Student: The target is a helix-turn-helix domain protein with this sequence: MAEKEYEGIGYRMNRFRCNKRMTRTDLSNVTGIPVDKIISYERGLELPTELEMLKISIVLEVHWDDIIFPGGRPQYV

The starting design is a nanobody: DVQLQASGGGSVQAGGSLRLSCVASQNTSSFFAMGWYRQVPGSQRERVALIFSSRTSYAGSVEGRFTISRDNAKNSIYLQMNNLKPEDSAVYYCRALNRDSYWGQGTQVTVSS

In silico complex, binder last:
Amino acid sequence: MAEKEYEGIGYRMNRFRCNKRMTRTDLSNVTGIPVDKIISYERGLELPTELEMLKISIVLEVHWDDIIFPGGRPQYV
Amino acid sequence: DVQLQASGGGSVQAGGSLRLSCVASQNTSSFFAMGWYRQVPGSQRERVALIFSSRTSYAGSVEGRFTISRDNAKNSIYLQMNNLKPEDSAVYYCRALNRDSYWGQGTQVTVSS
Repeated sequence: MAEKEYEGIGYRMNRFRCNKRMTRTDLSNVTGIPVDKIISYERGLELPTELEMLKISIVLEVHWDDIIFPGGRPQYV
Repeated sequence: DVQLQASGGGSVQAGGSLRLSCVASQNTSSFFAMGWYRQVPGSQRERVALIFSSRTSYAGSVEGRFTISRDNAKNSIYLQMNNLKPEDSAVYYCRALNRDSYWGQGTQVTVSS
């Protein structure tokens, strides 16, 4: 069986958003993604669409690969 | 519930090539993203290559030499590794993500100078 590990795309989104000093409403306004969806993504209840992930990555000024999987930068805390 | 089986490791001389395979127990199109990591003893697993939809991303140390691909008909992803160097020696792990993150078992790659 594949080894299972809880991993939070939502946790990393939250971390990167807070690093930019943006509220969920701020992110919603800039990306056009409803705030309810942003809440759902950050709580791990839903995954963003491909387009939403790309918009978020552009606005937060991070590569999409750093949101999806931890890697080349220090592991998130 | 999710199983990832990595294979294709082995020993090769520097400058050689290997192709790693990772077969998933469910349709690979159902994963949000998949990728390859590698680990040498005493170090953390490091990201090597990712695939997200039709987009790919590579670690700088392997860019231009490694290629990740996905074949949904075979429920598989691959890592084509060309121009291998001794520093590429590691245990390679495949990883898949939907709402949860899954790791496969590792496959050893050893590159001799």

How does it sit on the target?

Tutor: All structures and binding changes here are computational predictions, not observations. Numbering runs sequentially along each chain, without an antibody scheme.

The binder's Phe32, in CDR1, rests against the target's Ile9, Leu47, Pro48, Met53 and Ile68. CDR2 covers a helical surface around target Glu50, Trp64 and Asp65, while the binder's Ala33, Leu50, Arg95 and Leu97 gather around target Phe69. The end of CDR3 runs along the target's strand from Glu3 to Glu5, and framework arginines pair with acidic target residues.

Student: What does Arg95→Thr do in CDR3?

Tutor: It is expected to give a stronger binder, and the edit is carried forward. Threonine keeps the contact with target Phe69 but gives up the salt bridge to target Glu5. The binder's Arg45 also loses its bridge to target Glu3, and its Arg47 loses some packing. Those losses don't explain the gain, though a short side chain may fit more easily beside Phe69.

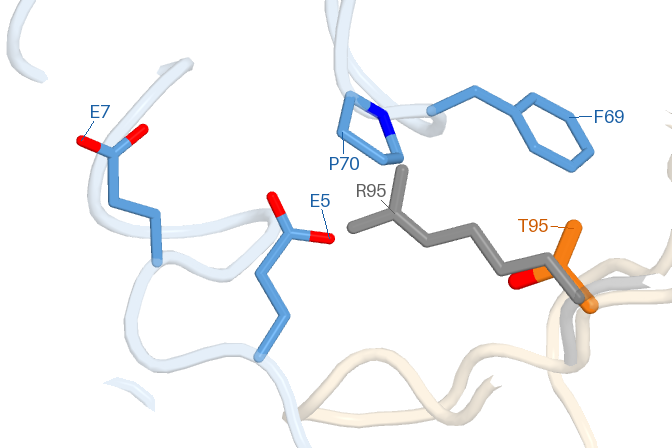
Arg95→Thr near target Glu5 and Phe69, with the old side chain gray, the new one orange and target residues blue. Each close-up shows one of several predicted models, with close polar atoms joined by dashes; the text counts only contacts that most of the models share.

Student: And Tyr102→Glu, at the end of CDR3?

Tutor: That is expected to be a much weaker binder than the best design so far. Tyrosine lies against target Lys4, whereas the glutamate design cannot be placed reliably. A negative charge might seem suited to lysine, but perhaps the ring's packing matters more.

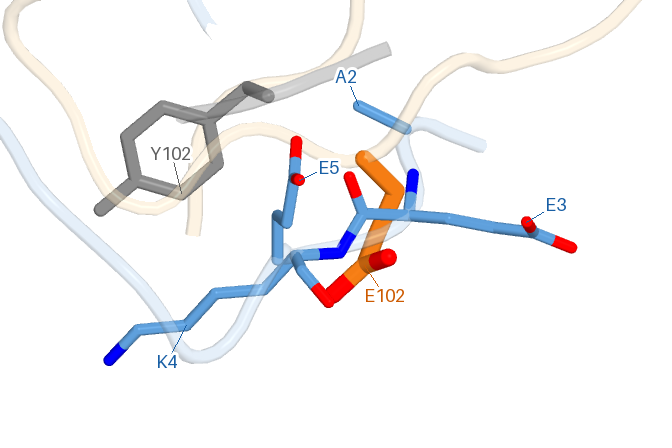
Tyr102→Glu laid onto the earlier pose, near target Glu3, Lys4 and Glu5.

Student: What about Phe52→Glu in CDR2?

Tutor: A far weaker binder is expected. The phenyl ring contacts target Glu50, Met53, Trp64 and Ile68, and with glutamate no dependable arrangement emerges. A carboxylate probably suits neither that largely nonpolar surface nor the like charge of Glu50.

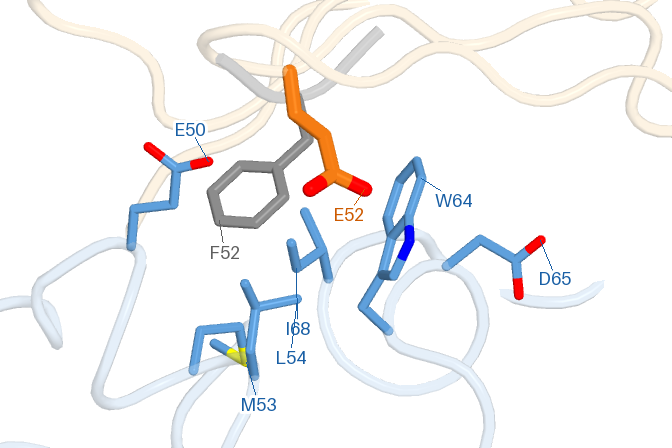
Phe52→Glu laid onto the earlier pose, among target Glu50, Met53, Trp64 and Ile68.

Student: How does Arg55→Ser fare, in the same loop?

Tutor: It is expected to be a much weaker binder. Arginine forms a salt bridge with target Glu50 and lies against Leu54 and Trp64. The serine design's placement is uncertain, but so short and neutral a side chain presumably does neither job.

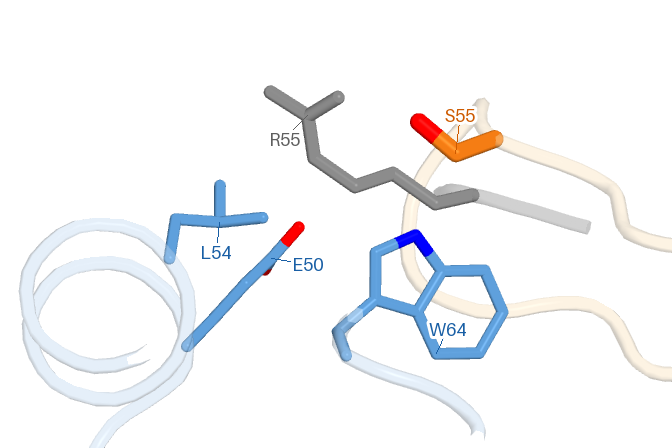
Arg55→Ser beside target Glu50, Leu54 and Trp64.

Student: What happens with Phe52→Leu?

Tutor: The expectation is a far weaker binder, with no trustworthy model of the complex. Leucine is nonpolar, so hydrophobicity alone seems insufficient. The target's surface around Met53 and Trp64 may need the breadth of a flat ring.

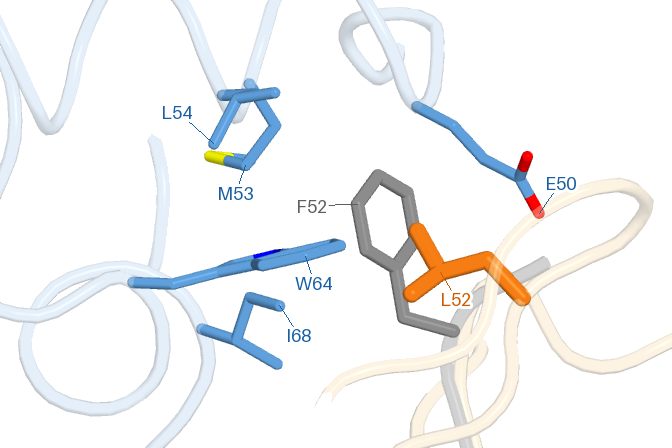
Phe52→Leu among target Met53, Trp64 and Ile68.

Student: And Tyr102→His?

Tutor: This design is expected to be a weaker binder. Unlike tyrosine against target Lys4, histidine finds no lasting contact. The binder's neighbouring Asp100 loses its packing and salt bridge with that lysine, and its Arg47 loses a hydrogen bond to the backbone of target Phe69. Tyrosine may help position this end of CDR3.

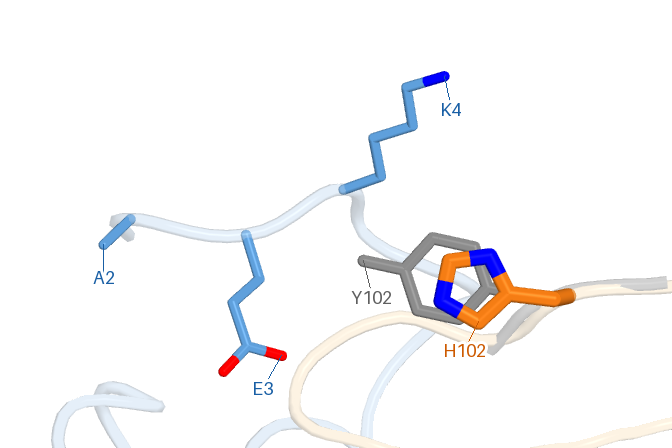
Tyr102→His beside target Ala2, Glu3 and Lys4.

Student: What does Phe52→Tyr give?

Tutor: A much weaker binder is expected, and its position on the target is unresolved. The ring survives, so the added hydroxyl is the likely difficulty. It may lack room or a hydrogen-bond partner where phenylalanine meets target Met53, Trp64 and Ile68.

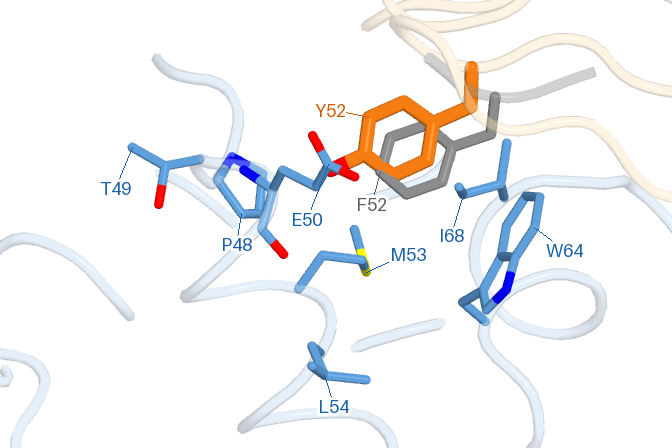
Phe52→Tyr among target Glu50, Met53, Trp64 and Ile68.

Student: What about its CDR2 neighbour, with Ile51→Lys?

Tutor: That is expected to be a far weaker binder. Isoleucine only grazes target Phe69, and the lysine design has no reliable placement, so contacts don't explain it. This position usually faces a nanobody's core, where a charge could disturb the loop's support.

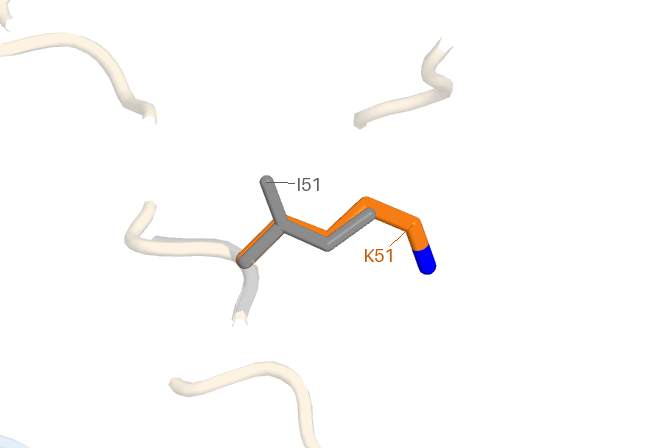
Ile51→Lys laid onto the earlier pose, with no target residue close enough to draw.

Student: How does Ser101→Tyr do in CDR3?

Tutor: It is expected to be a comparable binder, so serine stays. The backbone hydrogen bond with target Glu5 gives way to hydrogen bonds with target Arg12 and the Ile68 backbone, plus packing against Pro70. Other contacts shift too: binder Leu97 trades target Phe69 for Ile9, and binder Tyr102 leaves target Lys4. The gains and losses plausibly cancel.

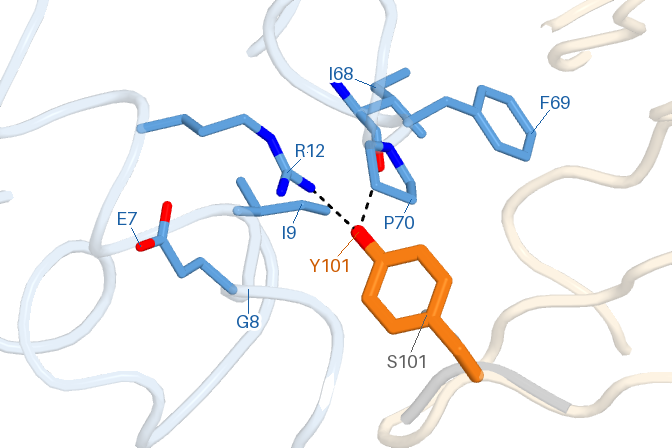
Ser101→Tyr near target Arg12, Ile68 and Pro70, with the old binder laid onto the new pose.

Student: And Gly35→Arg, at the end of CDR1?

Tutor: Here a much weaker binder is expected. Glycine makes only glancing contact with target Phe69, and with arginine no convincing complex forms. There may be too little space for a long side chain.

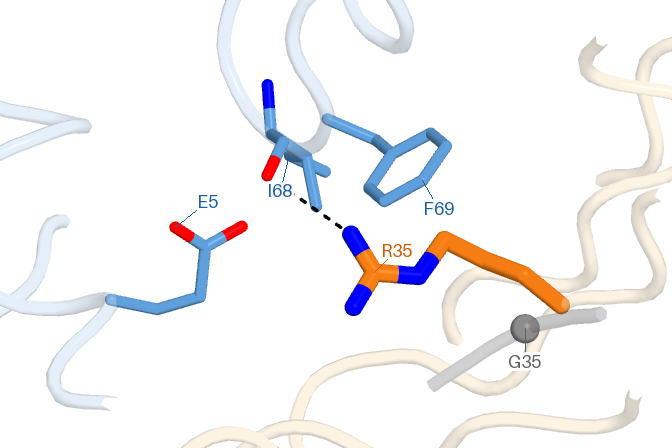
Gly35→Arg near target Glu5, Ile68 and Phe69.

Student: What comes of Ser53→Gln in CDR2?

Tutor: It is expected to be a weaker binder. Both side chains touch target Glu50, but only serine hydrogen-bonds to it. The short hydroxyl seems to sit at a distance that the longer amide cannot match.

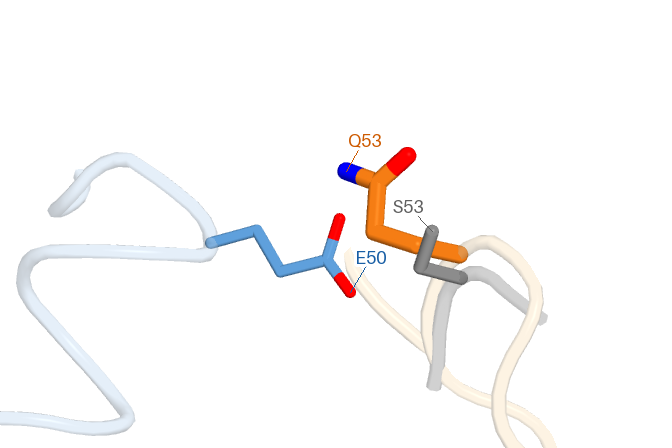
Ser53→Gln beside target Glu50.

Student: What about Phe32→Trp in CDR1?

Tutor: The expected result is a far weaker binder. Phenylalanine nestles among target Ile9, Leu47, Pro48, Met53 and Ile68, while the tryptophan design cannot be positioned with confidence. Its double ring is probably too bulky for that pocket.

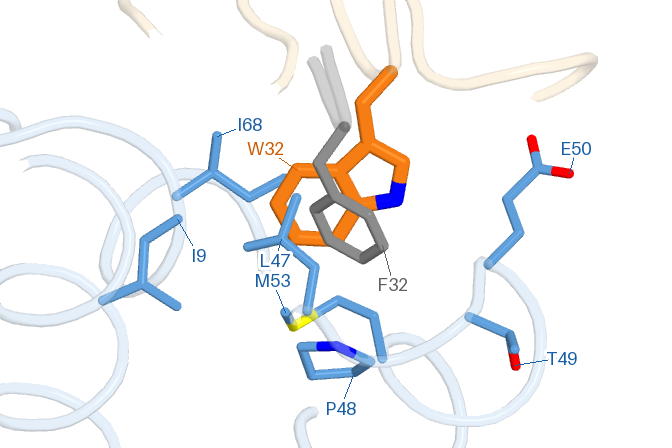
Phe32→Trp among target Ile9, Leu47, Pro48, Met53 and Ile68.

Student: And Phe32→Tyr?

Tutor: That is expected to be a stronger binder, and with Thr95 it becomes the best design so far. Tyrosine keeps the ring's packing and adds a hydrogen bond to the backbone of target Pro48. Satisfying a polar group without sacrificing the fit likely explains the gain, although binder Tyr102 loses contact with target Lys4.

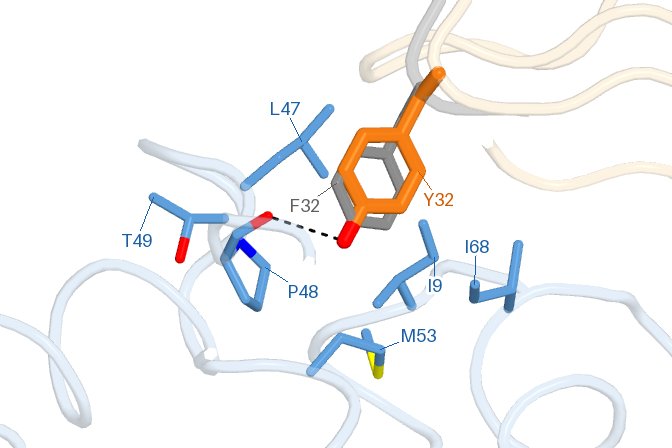
Phe32→Tyr among target Ile9, Leu47, Pro48, Met53 and Ile68.

Student: From that design, what does Ile51→Val do?

Tutor: A binder of about equal strength is expected, and isoleucine stays. Either residue merely brushes target Phe69, and the loss of binder Gln44's contact with target Arg73 seems to matter little. Valine, also branched and nonpolar, may preserve support that lysine cannot.

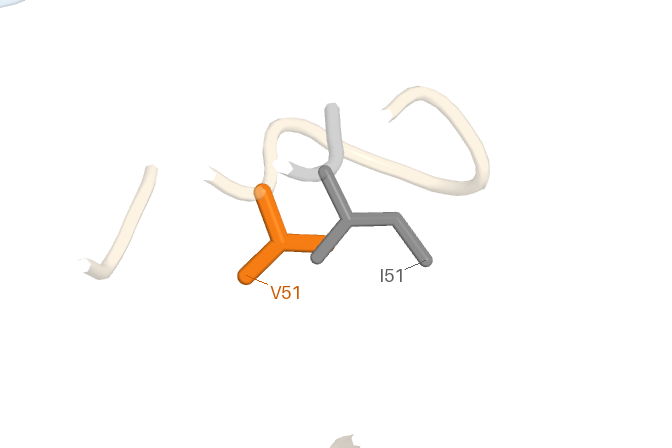
Ile51→Val, with no target residue near enough to draw.

Student: What does Phe52→Tyr do now that Tyr32 is present?

Tutor: It is again expected to give a much weaker binder. The ring leaves target Glu50, Met53, Trp64 and Ile68 and touches Ile58 instead, while binder Ser53 stops packing against target Glu50. This suggests that the original site cannot accommodate the hydroxyl.

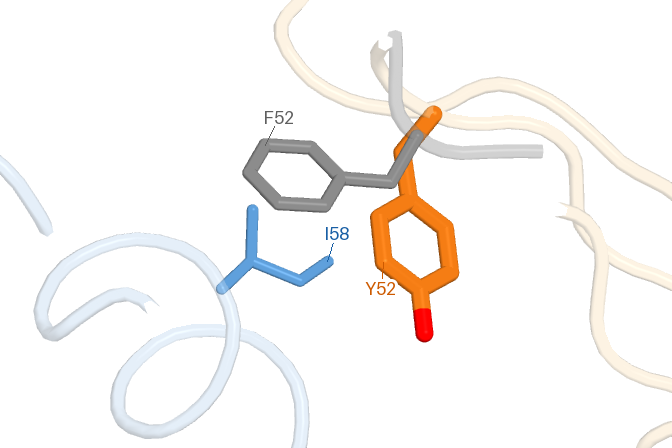
Phe52→Tyr near target Ile58, with the old binder laid onto the new pose.

Student: How about Leu97→Gln in CDR3?

Tutor: A stronger binder is expected, so Gln97 joins Tyr32 and Thr95 in the best design so far. Leucine at this stage touches only target Phe69, whereas glutamine also reaches Ile68. Binder Gln44 loses its contact with target Arg73. The longer reach at 97 may account for the gain, as no new hydrogen bond appears.

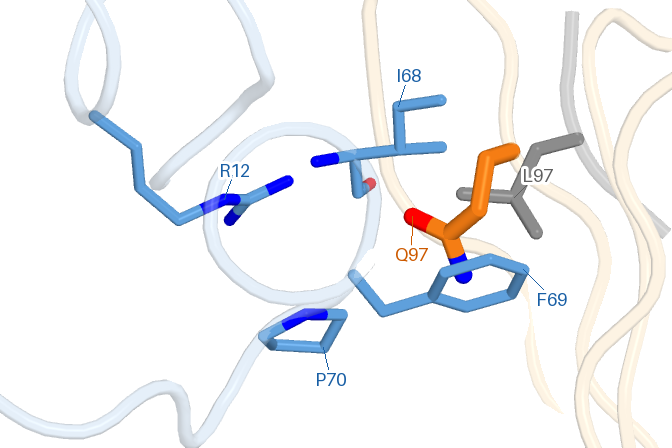
Leu97→Gln near target Arg12, Ile68, Phe69 and Pro70.

Student: What happens with Gly35→Tyr?

Tutor: It is expected to be a far weaker binder. Glycine's faint contact with target Phe69 gives way to an ill-defined complex. Since arginine and tyrosine fare alike despite their different chemistry, bulk is the likely cause.

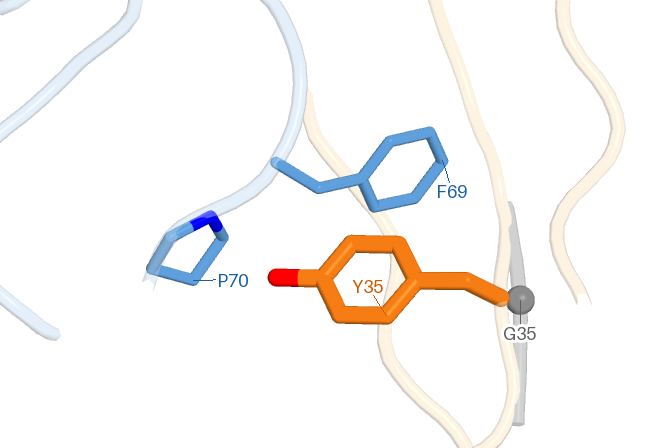
Gly35→Tyr laid onto the earlier pose, near target Phe69 and Pro70.

Student: And Ala33→Leu in CDR1?

Tutor: A much weaker binder is expected. Alanine's methyl group already meets target Phe69, and the leucine design finds no reliable seating. The larger side chain probably holds the two surfaces apart.

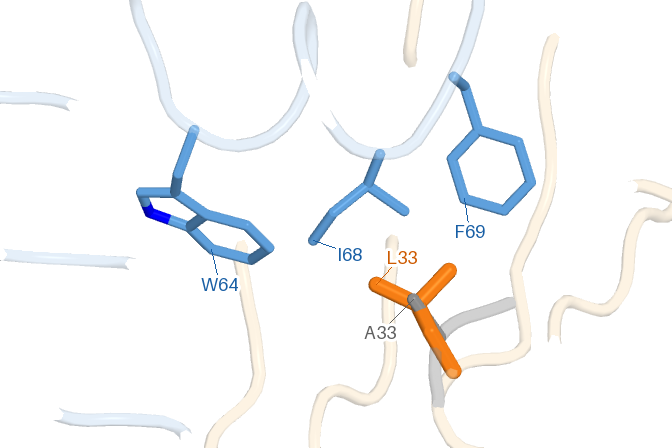
Ala33→Leu near target Trp64, Ile68 and Phe69.

Student: Which design is best overall?

Tutor: The one with Phe32→Tyr/Arg95→Thr/Leu97→Gln. It is expected to be a much stronger binder than the starting design, and its interface is modelled with confidence.

Its sequence is: DVQLQASGGGSVQAGGSLRLSCVASQNTSSFYAMGWYRQVPGSQRERVALIFSSRTSYAGSVEGRFTISRDNAKNSIYLQMNNLKPEDSAVYYCTAQNRDSYWGQGTQVTVSS

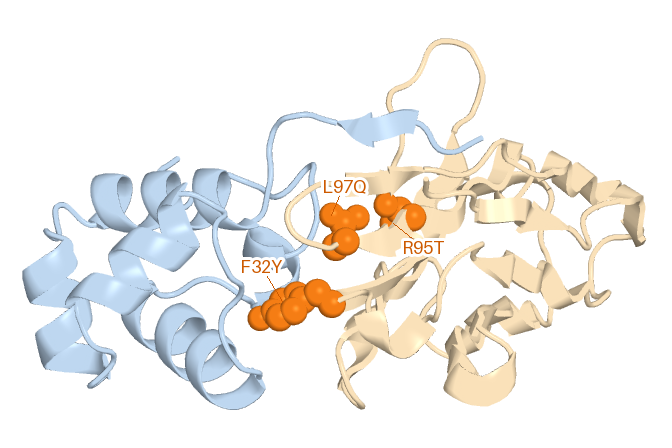
The final complex, with the target pale blue, the binder pale orange and the side chains that differ from the start as orange spheres.

Student: So what does this target want from a binder?

Tutor: The predictions favor two closely fitted rings on the binder: tyrosine at 32, whose hydroxyl reaches the backbone of target Pro48, and phenylalanine at 52, against target Met53, Trp64 and Ile68. Around target Phe69, they favor the binder's small Ala33, Gly35 and Thr95, with Gln97 extending to target Ile68.

They also favor keeping binder Ser53 and Arg55 as partners for target Glu50, Tyr102 beside target Lys4, and a branched nonpolar residue at binder position 51. The binder's Arg47 and Ser57 engage target Asp65, and its Ser101 and Trp103 pair with the target's strand through the backbone, though no edit isolates the worth of those contacts.

The predictions argue against bulk at binder positions 33 and 35, tryptophan at 32, lysine at 51, glutamate or histidine at 102, and even close substitutes for Phe52.